The target was a putative peptidoglycan-binding domain-containing protein from Oscillatoriales.

Target sequence: MLDQRILERGSQGEEVKEIQQILLNMGYDLGKPGVDGTFGPETEAAVKNFQGDINLQYPEATVIMDGKVDRQTWFFLKKSRS

Starting nanobody, numbered sequentially along the chain: DVQLVESGGGLVQAGGSLRLSCAASGFTFSSYAMYWGRQAPGKGREWVSGIIPGGDRTAYASSVKGRFTISRDNAKNTLYLQMNNLKPEDTALYYCARAPTDGVYFFGPGSAHWGQGTQVTVSS

Backbone model:
């Protein structure tokens, strides 16, 4: 059920690097830290921007634009990768 | 060359309204999703609103939802942002952007085309 943990401001580790790399590859601005495995303000902003694009592209998704990578945001990040 | 020229900014009292325009040239405007973003002093760029090429689907940041309305006129190659019930925290440089392609919707350095912006200042 919960294959991926929720990522948010303060999270660290390989899952944070994974979402940062996905966001960077799609052209989202991660700021100077880049892909560093630390979920900072720049990563939070990039996730919010991605969530806005989800809601524009997928009408029934209705993702909350809170900058947190929950189950639904994880789904779209993984989907964008492929 | 892609050009996006924003206008309609200014100084307005809290609770007031402004309508921003973005004149587009150098590409087939009706084929691209368009966005409004903003940048307050000392802060990063914030995604504000987006609209698909046909104009029938829009999305908004939660901080502006219910107060701002994005629209487009494909015959005039113009994007609009109607801003109502303005608050001091809406003070920012507002800019429009064109999506690079379908499926990529961000103001990243390598993927979007955006204008120089129009200043909106909301006094309390």
């Amino acid at each position: 059920m919960l294959d991926q943990r929720i990522l948010e401001r303060g999270s660290q580790g390989e899952e944070v690097k994974e979402i940062q790399q996905i966001l960077l590859n799609m052209g989202y601005d991660l700021g100077k830290p880049g892909v560093d495995g630390t979920f900072g303000p720049e990563t939070e902003a990039a996730v919010k921007n991605f969530q806005g694009d989800i809601n524009l592209q997928y009408p029934e998704a209705t993702v909350i634009m809170d900058g947190k990578v929950d189950r639904q945001t994880w789904f779209f990040l993984k989907k964008s990768r492929s | 060359d892609v050009q996006l020229v924003e206008s309609g900014g200014g100084l307005v009292q809290a609770g007031g309204s402004l309508r921003l325009s973005c004149a587009a040239s150098g590409f087939t405007f009706s084929s691209y999703a368009m966005y409004w973003g903003r940048q307050a002093p000392g802060k990063g760029r914030e995604w504000v609103s987006g609209i698909i090429p046909g104009g029938d689907r829009t999305a908004y940041a939660s901080s502006v939802k219910g107060r701002f309305t994005i629209s487009r006129d494909n015959a005039k190659n113009t994007l609009y942002l109607q801003m109502n019930n303005l608050k001091p925290e809406d003070t920012a440089l507002y800019y429009c952007a064109r999506a690079p392609t379908d499926g990529v919707y961000f103001f990243g350095p390598g993927s979007a085309h955006w204008g120089q912006g129009t200043q909106v200042t909301v006094s309390s």

Nothing here was measured: every structure and every effect on binding was computed.

The first variant made two substitutions in the nanobody, I52G and Y105G, and was predicted to reduce affinity compared with the start. I52 had rested against the target's L56, while Y105 had touched its Q57 and made a backbone hydrogen bond to its Y28. Glycine left no side chain for packing at either position, and the variant could not be placed reliably on the target.

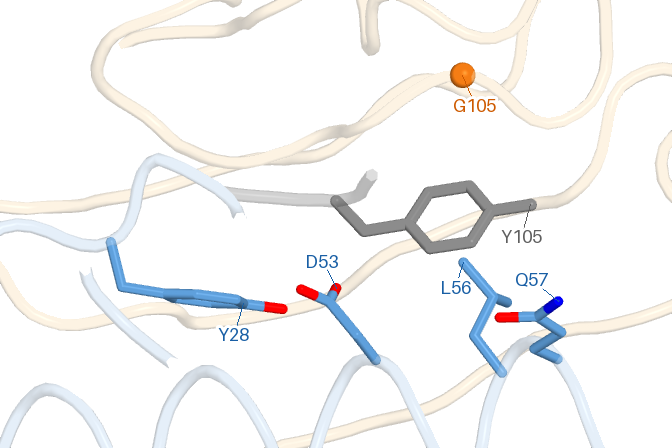
Y105G overlaid on the earlier pose near target Y28, D53, L56 and Q57, with the old side chain gray, the new residue orange and the target blue. The close-ups each come from a single predicted structure, whose polar contacts are dashed; some don't hold up in repeat predictions, and the text doesn't count them.

With G50D and R57I, the nanobody was expected to hold the target more weakly. G50 had grazed target L56, and R57 had lain against target L56 and P59. No dependable binding mode emerged. A charged aspartate beside a leucine may have been unwelcome, though losing the long arginine could have mattered as much.

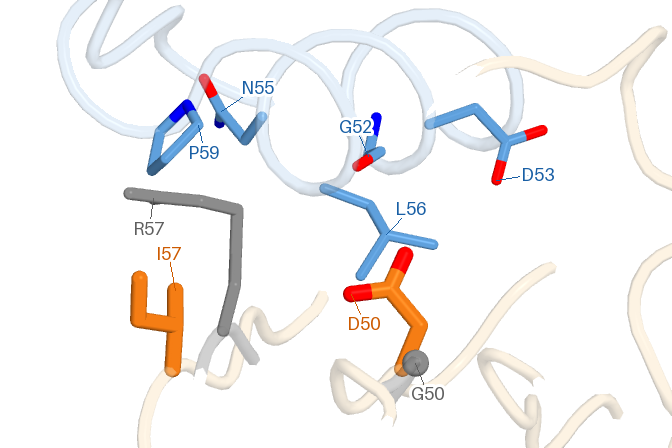
R57I and G50D with target G52, D53, N55, L56 and P59.

The computed outcome for Y35N with V104G, again relative to the start, was a loss. Y35 had packed against target L56, whereas V104 had no consistent partner. The new complex was too uncertain to read, but a small polar amide is plausibly a poor substitute for an aromatic ring against leucine.

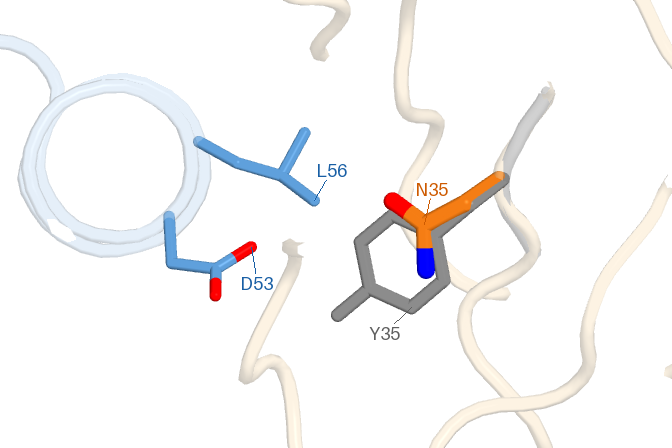
Y35N overlaid on the earlier pose, with target D53 and L56.

For the G50S and Y105D variant, predicted affinity declined. Serine added a polar group near target L56, and aspartate replaced the ring that had met target Q57 with a short, charged side chain. With no trustworthy pose, neither could be singled out, and the start remained the running best.

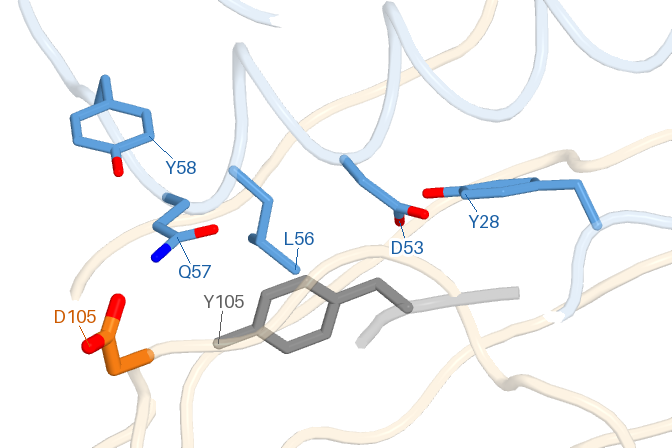
Y105D overlaid on the earlier pose, with target Y28, D53, L56, Q57 and Y58.

In the modelled complex, the Y105W and P109F variant bound more favorably than the running best. W105 lost the backbone hydrogen bond to target Y28 and only brushed Q57. But where P109 had skimmed target G27, F109 packed against N49 and hydrogen-bonded through its backbone to D53. Proline has no backbone NH to donate, so replacing it may have enabled that bond. The binder's G108 also gained a backbone bond to target D53, and its F107 reached target I54. Both substitutions were carried forward.

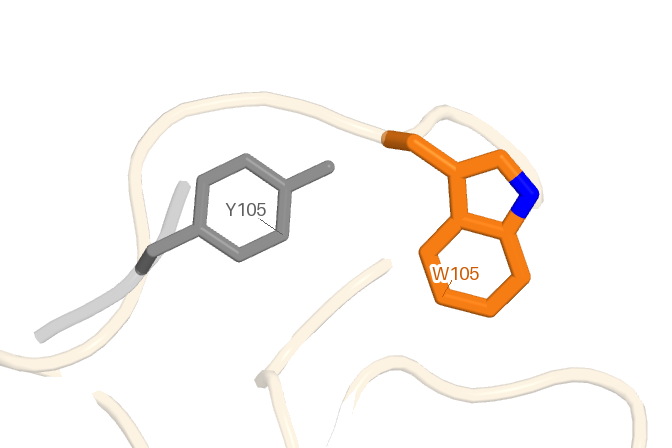
Y105W, with the old binder overlaid on the new pose and no target residue near enough to draw.

G110A with S111L was predicted to leave affinity about where it was. A110 settled against target Y28, which glycine had only grazed. L111 leaned on target G27 but gave up the hydrogen bonds that S111 had made to the backbone of M26 and G27. Added packing may have offset lost polar contacts, and the pair was not kept.

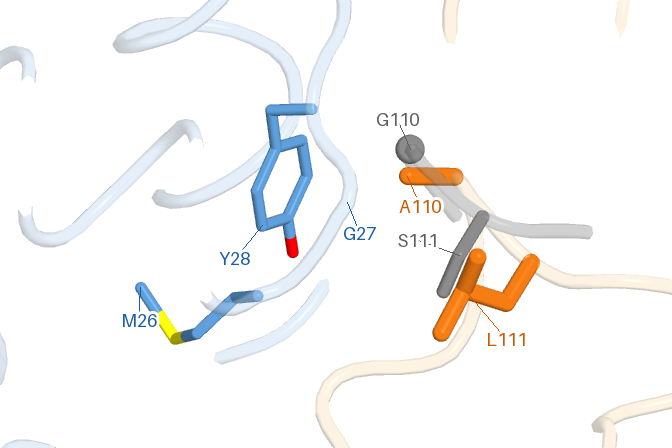
G110A and S111L with target M26, G27 and Y28.

Adopting F106S, F107H and G110W was expected to loosen the hold on the target. F107 had nestled among the target's M26, F50, D53, I54, Y58 and S80, a largely hydrophobic pocket, while the more polar histidine only brushed M26 and Y28. S106 lost a backbone bond to target Q57. Although W110 packed against target Y28, D29 and N49, the binder's Y35 and G108 lost their bonds to target D53, and F109 came away from N49.

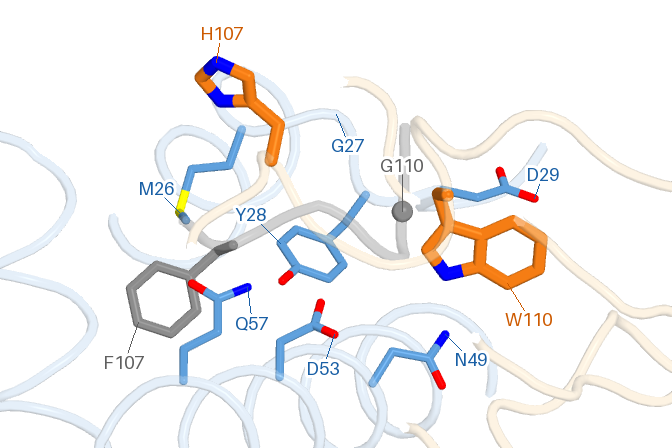
F107H and G110W with target M26, G27, Y28, D29, N49, D53 and Q57.

Against the running best, the predicted result of F107V, F109Y and S111H was a loss. Valine made only glancing contacts, probably being too short to fill the pocket. Y109 packed against target Y28 and N49, but binder positions 108 and 109 both lost their backbone bonds to target D53. H111 traded serine's hydrogen bonds for packing against target G27, which gained a backbone bond from the binder's G110.

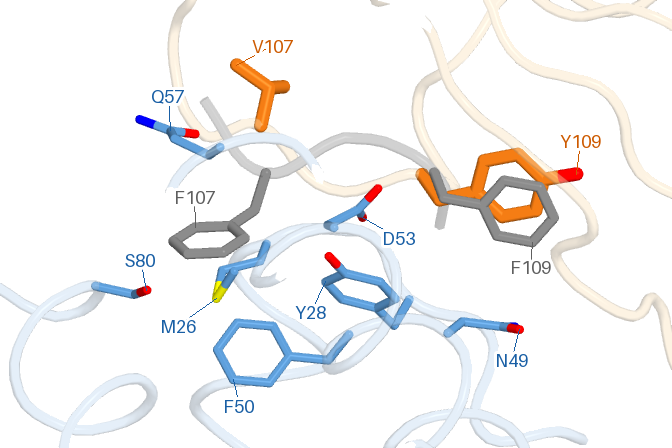
F107V and F109Y with target M26, Y28, N49, F50, D53, Q57 and S80.

For the R57S, A59L and F107M variant, computed affinity fell sharply. R57 had bonded to the backbone of target L56 and touched P59, A59 had sat against target N55 and L56, and F107 had filled the pocket. With all three changed, no convincing complex formed, leaving the responsible substitution unclear.

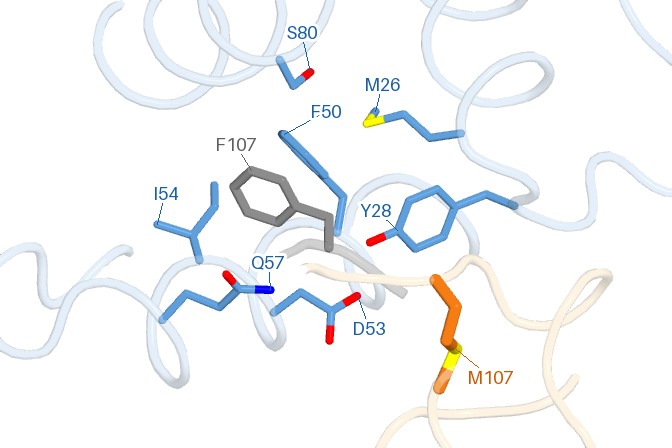
F107M overlaid on the earlier pose, with target M26, Y28, F50, D53, I54, Q57 and S80.

As modelled, the F106Q and F109N variant bound far less favorably than the running best. F106 had made a backbone bond to target Q57, and F109 had engaged target N49 and D53. The variant found no reliable position. Since glutamine and asparagine can still make backbone bonds, the hydrophobic side chains may have helped hold this loop, CDR3, in shape.

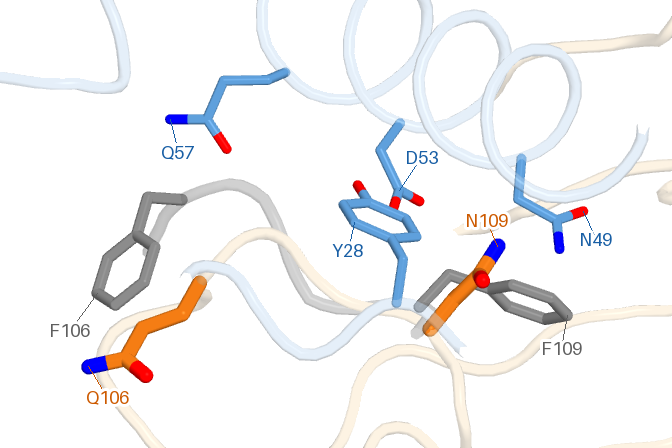
F109N and F106Q with target Y28, N49, D53 and Q57.

Y35N with A59Y was predicted to reduce affinity greatly. In the running best, Y35 hydrogen-bonded to target D53 and packed against D53 and L56. Asparagine may have been too short to do the same, and tyrosine too large for alanine's place against target N55 and L56. The new pose was too doubtful to check either idea.

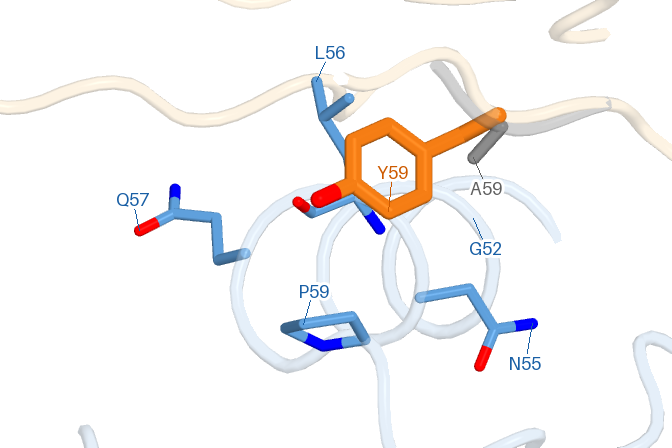
A59Y overlaid on the earlier pose, with target G52, N55, L56, Q57 and P59.

With R57D, A59L and F106L, the expected grip on the target was much weaker. Aspartate shortened the side chain that had reached target L56 and P59 and reversed its charge. The leucines added bulk beside target N55 and removed a ring near Q57. No clear binding mode remained, as with the earlier variants that enlarged A59, suggesting little spare room there.

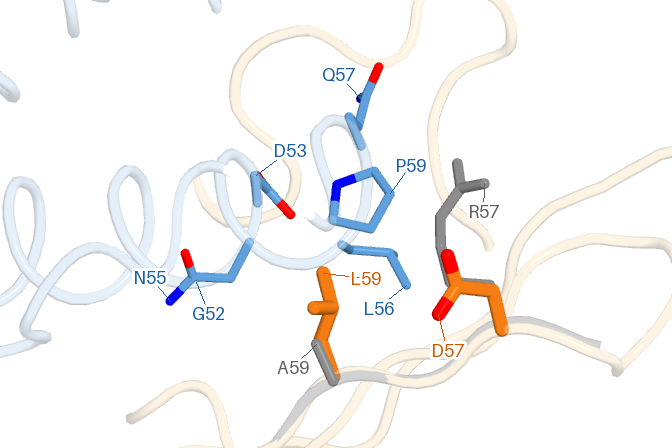
A59L and R57D overlaid on the earlier pose, with target G52, D53, N55, L56, Q57 and P59.

The predicted outcome for F107M with S111R was a gain over the running best. Flexible, hydrophobic M107 kept contact with target M26, D53 and I54, lost F50, Y58 and S80, and added packing and a backbone bond at Q57. R111 packed against target M26 and G27 and bonded to the backbone of N25 and M26, a natural role for a long hydrogen-bond donor. Both were kept, which suggested that F107M alone did not explain the earlier drop alongside R57S and A59L.

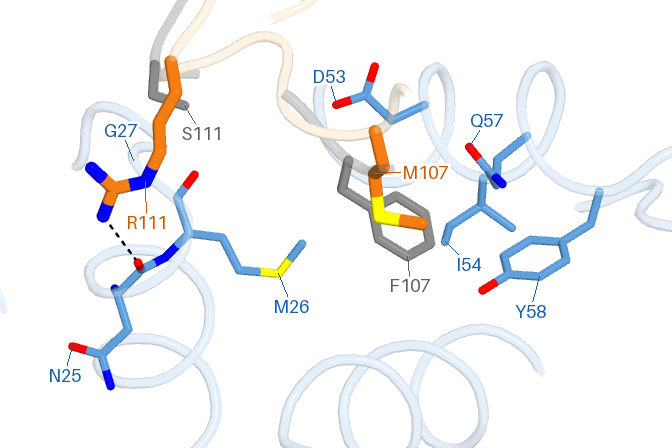
F107M and S111R with target N25, M26, G27, D53, I54, Q57 and Y58.

For the I51L, G108A and G110I variant, modelled affinity declined steeply. The edited positions explained little: L51 and A108 still only grazed target L56 and D53, respectively, and I110 gained packing against target Y28. Elsewhere, however, the binder's R45, F109 and R111 lost their respective hydrogen bonds to target N49, D53 and N25. Replacing the glycines may have distorted the loop.

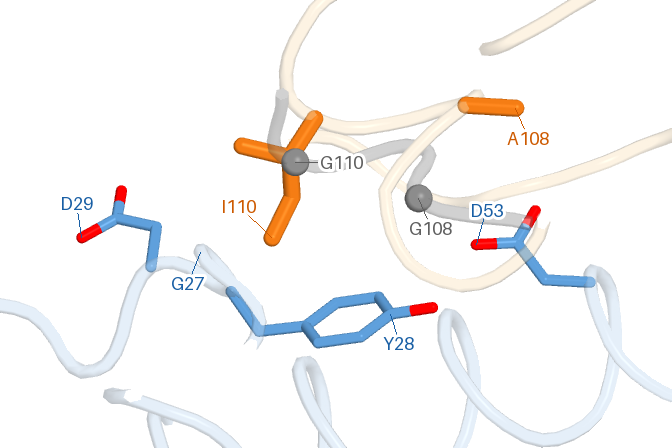
G110I and G108A with target G27, Y28, D29 and D53.

In the computed complex, the G108T and R111N variant bound less favorably than the running best. T108 gained a bond to the backbone of target M26 and packed against M26 and Y28. The shorter N111, however, lost arginine's hydrogen bonds and scarcely reached target M26 and G27, which may have outweighed those additions.

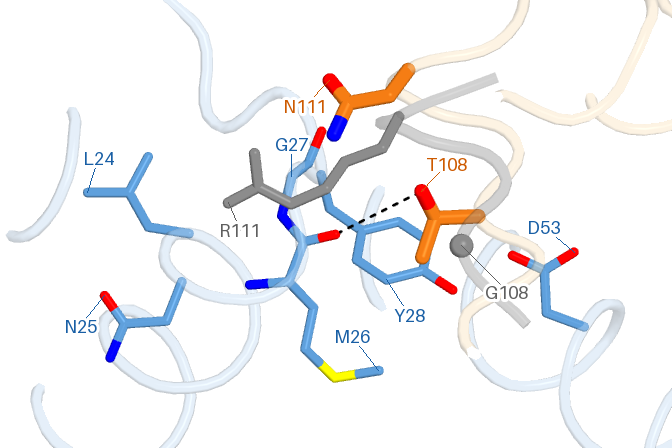
R111N and G108T with target L24, N25, M26, G27, Y28 and D53.

R57I, A59N and M107I together were predicted to cut affinity substantially. Isoleucine's side chain could not reproduce R57's bonds to the backbone of target L56 and Q57, asparagine enlarged position 59, and branched I107 may have suited the pocket less well than methionine. The variant's placement was too uncertain to show new contacts.

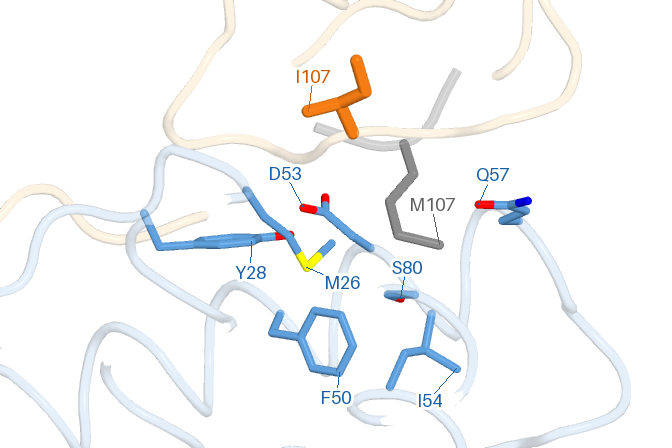
M107I with target M26, Y28, F50, D53, I54, Q57 and S80.

With W105Y, F106I and M107F, the nanobody was expected to hold the target more tightly. F107 regained target F50, Y58 and S80 while keeping M26, D53 and I54, consistent with a ring filling the pocket more fully. Y105 packed against target L56 where tryptophan had met Q57, and binder positions 106 and 107 gave up their backbone bonds to Q57. All three substitutions entered the running best, with the credit shared.

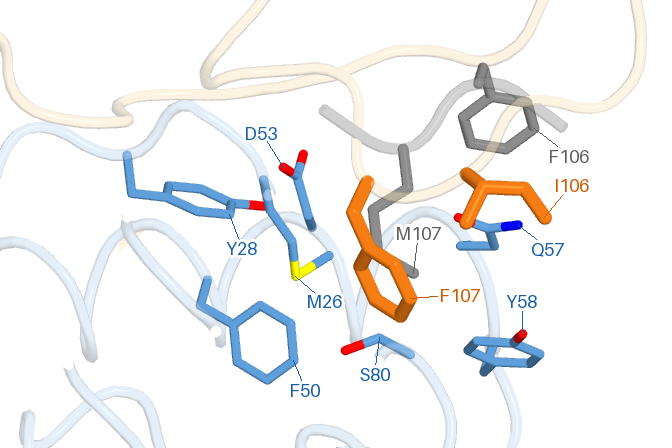
M107F and F106I with target M26, Y28, F50, D53, Q57, Y58 and S80.

The computed result for F107Y with G110K was a large loss. Tyrosine added only a hydroxyl, yet it merely skimmed target M26 and Y28, perhaps because the pocket could not accommodate a polar tip. K110 gained packing and a backbone bond at target G27, but target D53 lost its packing with the binder's W47 and its bond to F109. Either substitution could have shifted the loop.

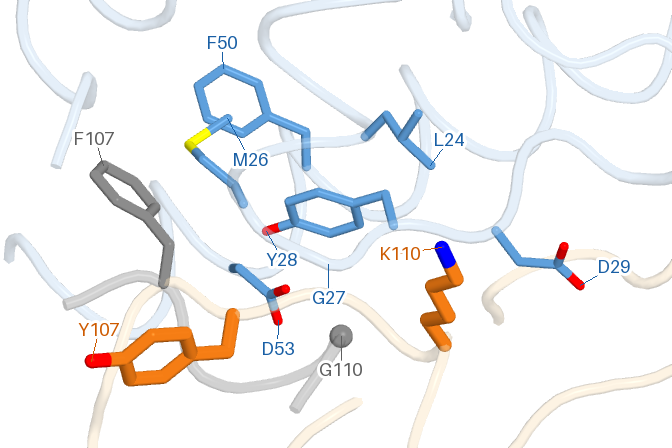
F107Y and G110K with target L24, M26, G27, Y28, D29, F50 and D53.

For the I52G, Y105K and R111G variant, predicted affinity dropped markedly. Binder positions 52 and 105 no longer packed against target L56, and G111 offered a backbone bond to target G27 in place of arginine's reach across N25, M26 and G27. The binder's W47 also let go of target D53, and R57 of target P59, suggesting a loosening across the interface.

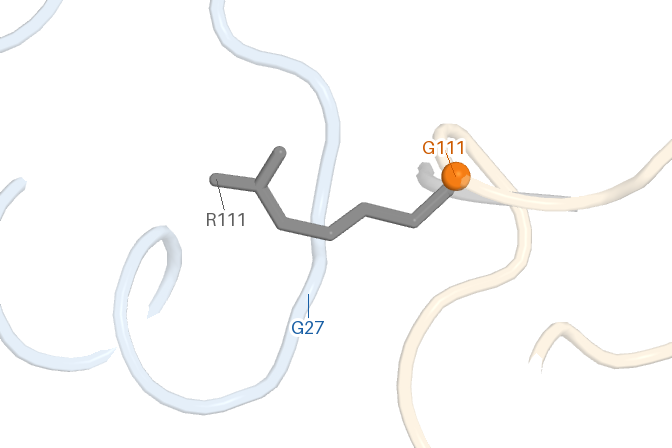
R111G beside target G27, with the old binder overlaid on the new pose.

The best design overall came from the W105Y, F106I and M107F variant. Because positions 105 and 107 had returned to their original residues, it differed from the start by F106I, P109F and S111R. It was predicted to bind far better than the start, with moderate confidence in its interface.

Final nanobody: DVQLVESGGGLVQAGGSLRLSCAASGFTFSSYAMYWGRQAPGKGREWVSGIIPGGDRTAYASSVKGRFTISRDNAKNTLYLQMNNLKPEDTALYYCARAPTDGVYIFGFGRAHWGQGTQVTVSS

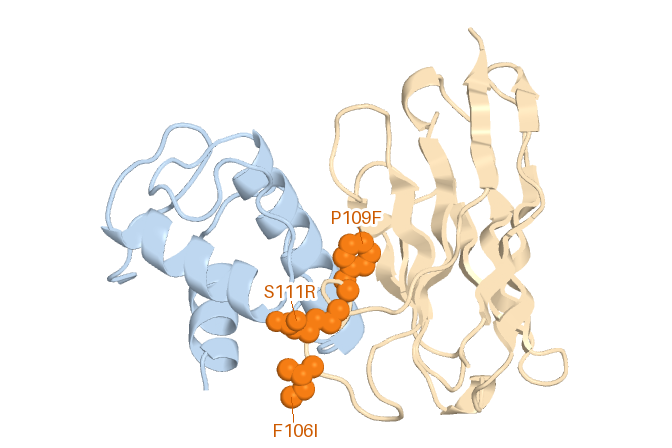
The whole final complex, with the target pale blue, the binder pale orange and side chains that differ from the start as orange spheres.

For this target, the predictions favored a hydrophobic side chain at binder position 107, in the pocket lined by target M26, F50, D53, I54, Y58 and S80. Phenylalanine filled it most fully and methionine was workable, while variants with histidine, valine, isoleucine or tyrosine fared worse. They also favored phenylalanine at 109, against target Y28 and N49 with its backbone bonded to D53, and a long donor, arginine, at 111 to reach the target backbone around N25.

Around target L56, the preferred binder offered aromatic Y35 and Y105, hydrophobic I52, small A59 and an R57 able to bond to the backbone. Y35 and framework W47 hydrogen-bonded to target D53, and the backbones of R45 and W47 held target N49.

The predictions argued against stripping the side chains around target L56, enlarging binder position 59, or putting small polar residues at 106 and 109. Glycine was the safest choice at 50, 108 and 110, though alanine appeared tolerable at 110. Because every variant combined substitutions, these preferences are inferences, but new local contacts repeatedly failed to improve predicted binding when hydrogen bonds to target D53 were lost.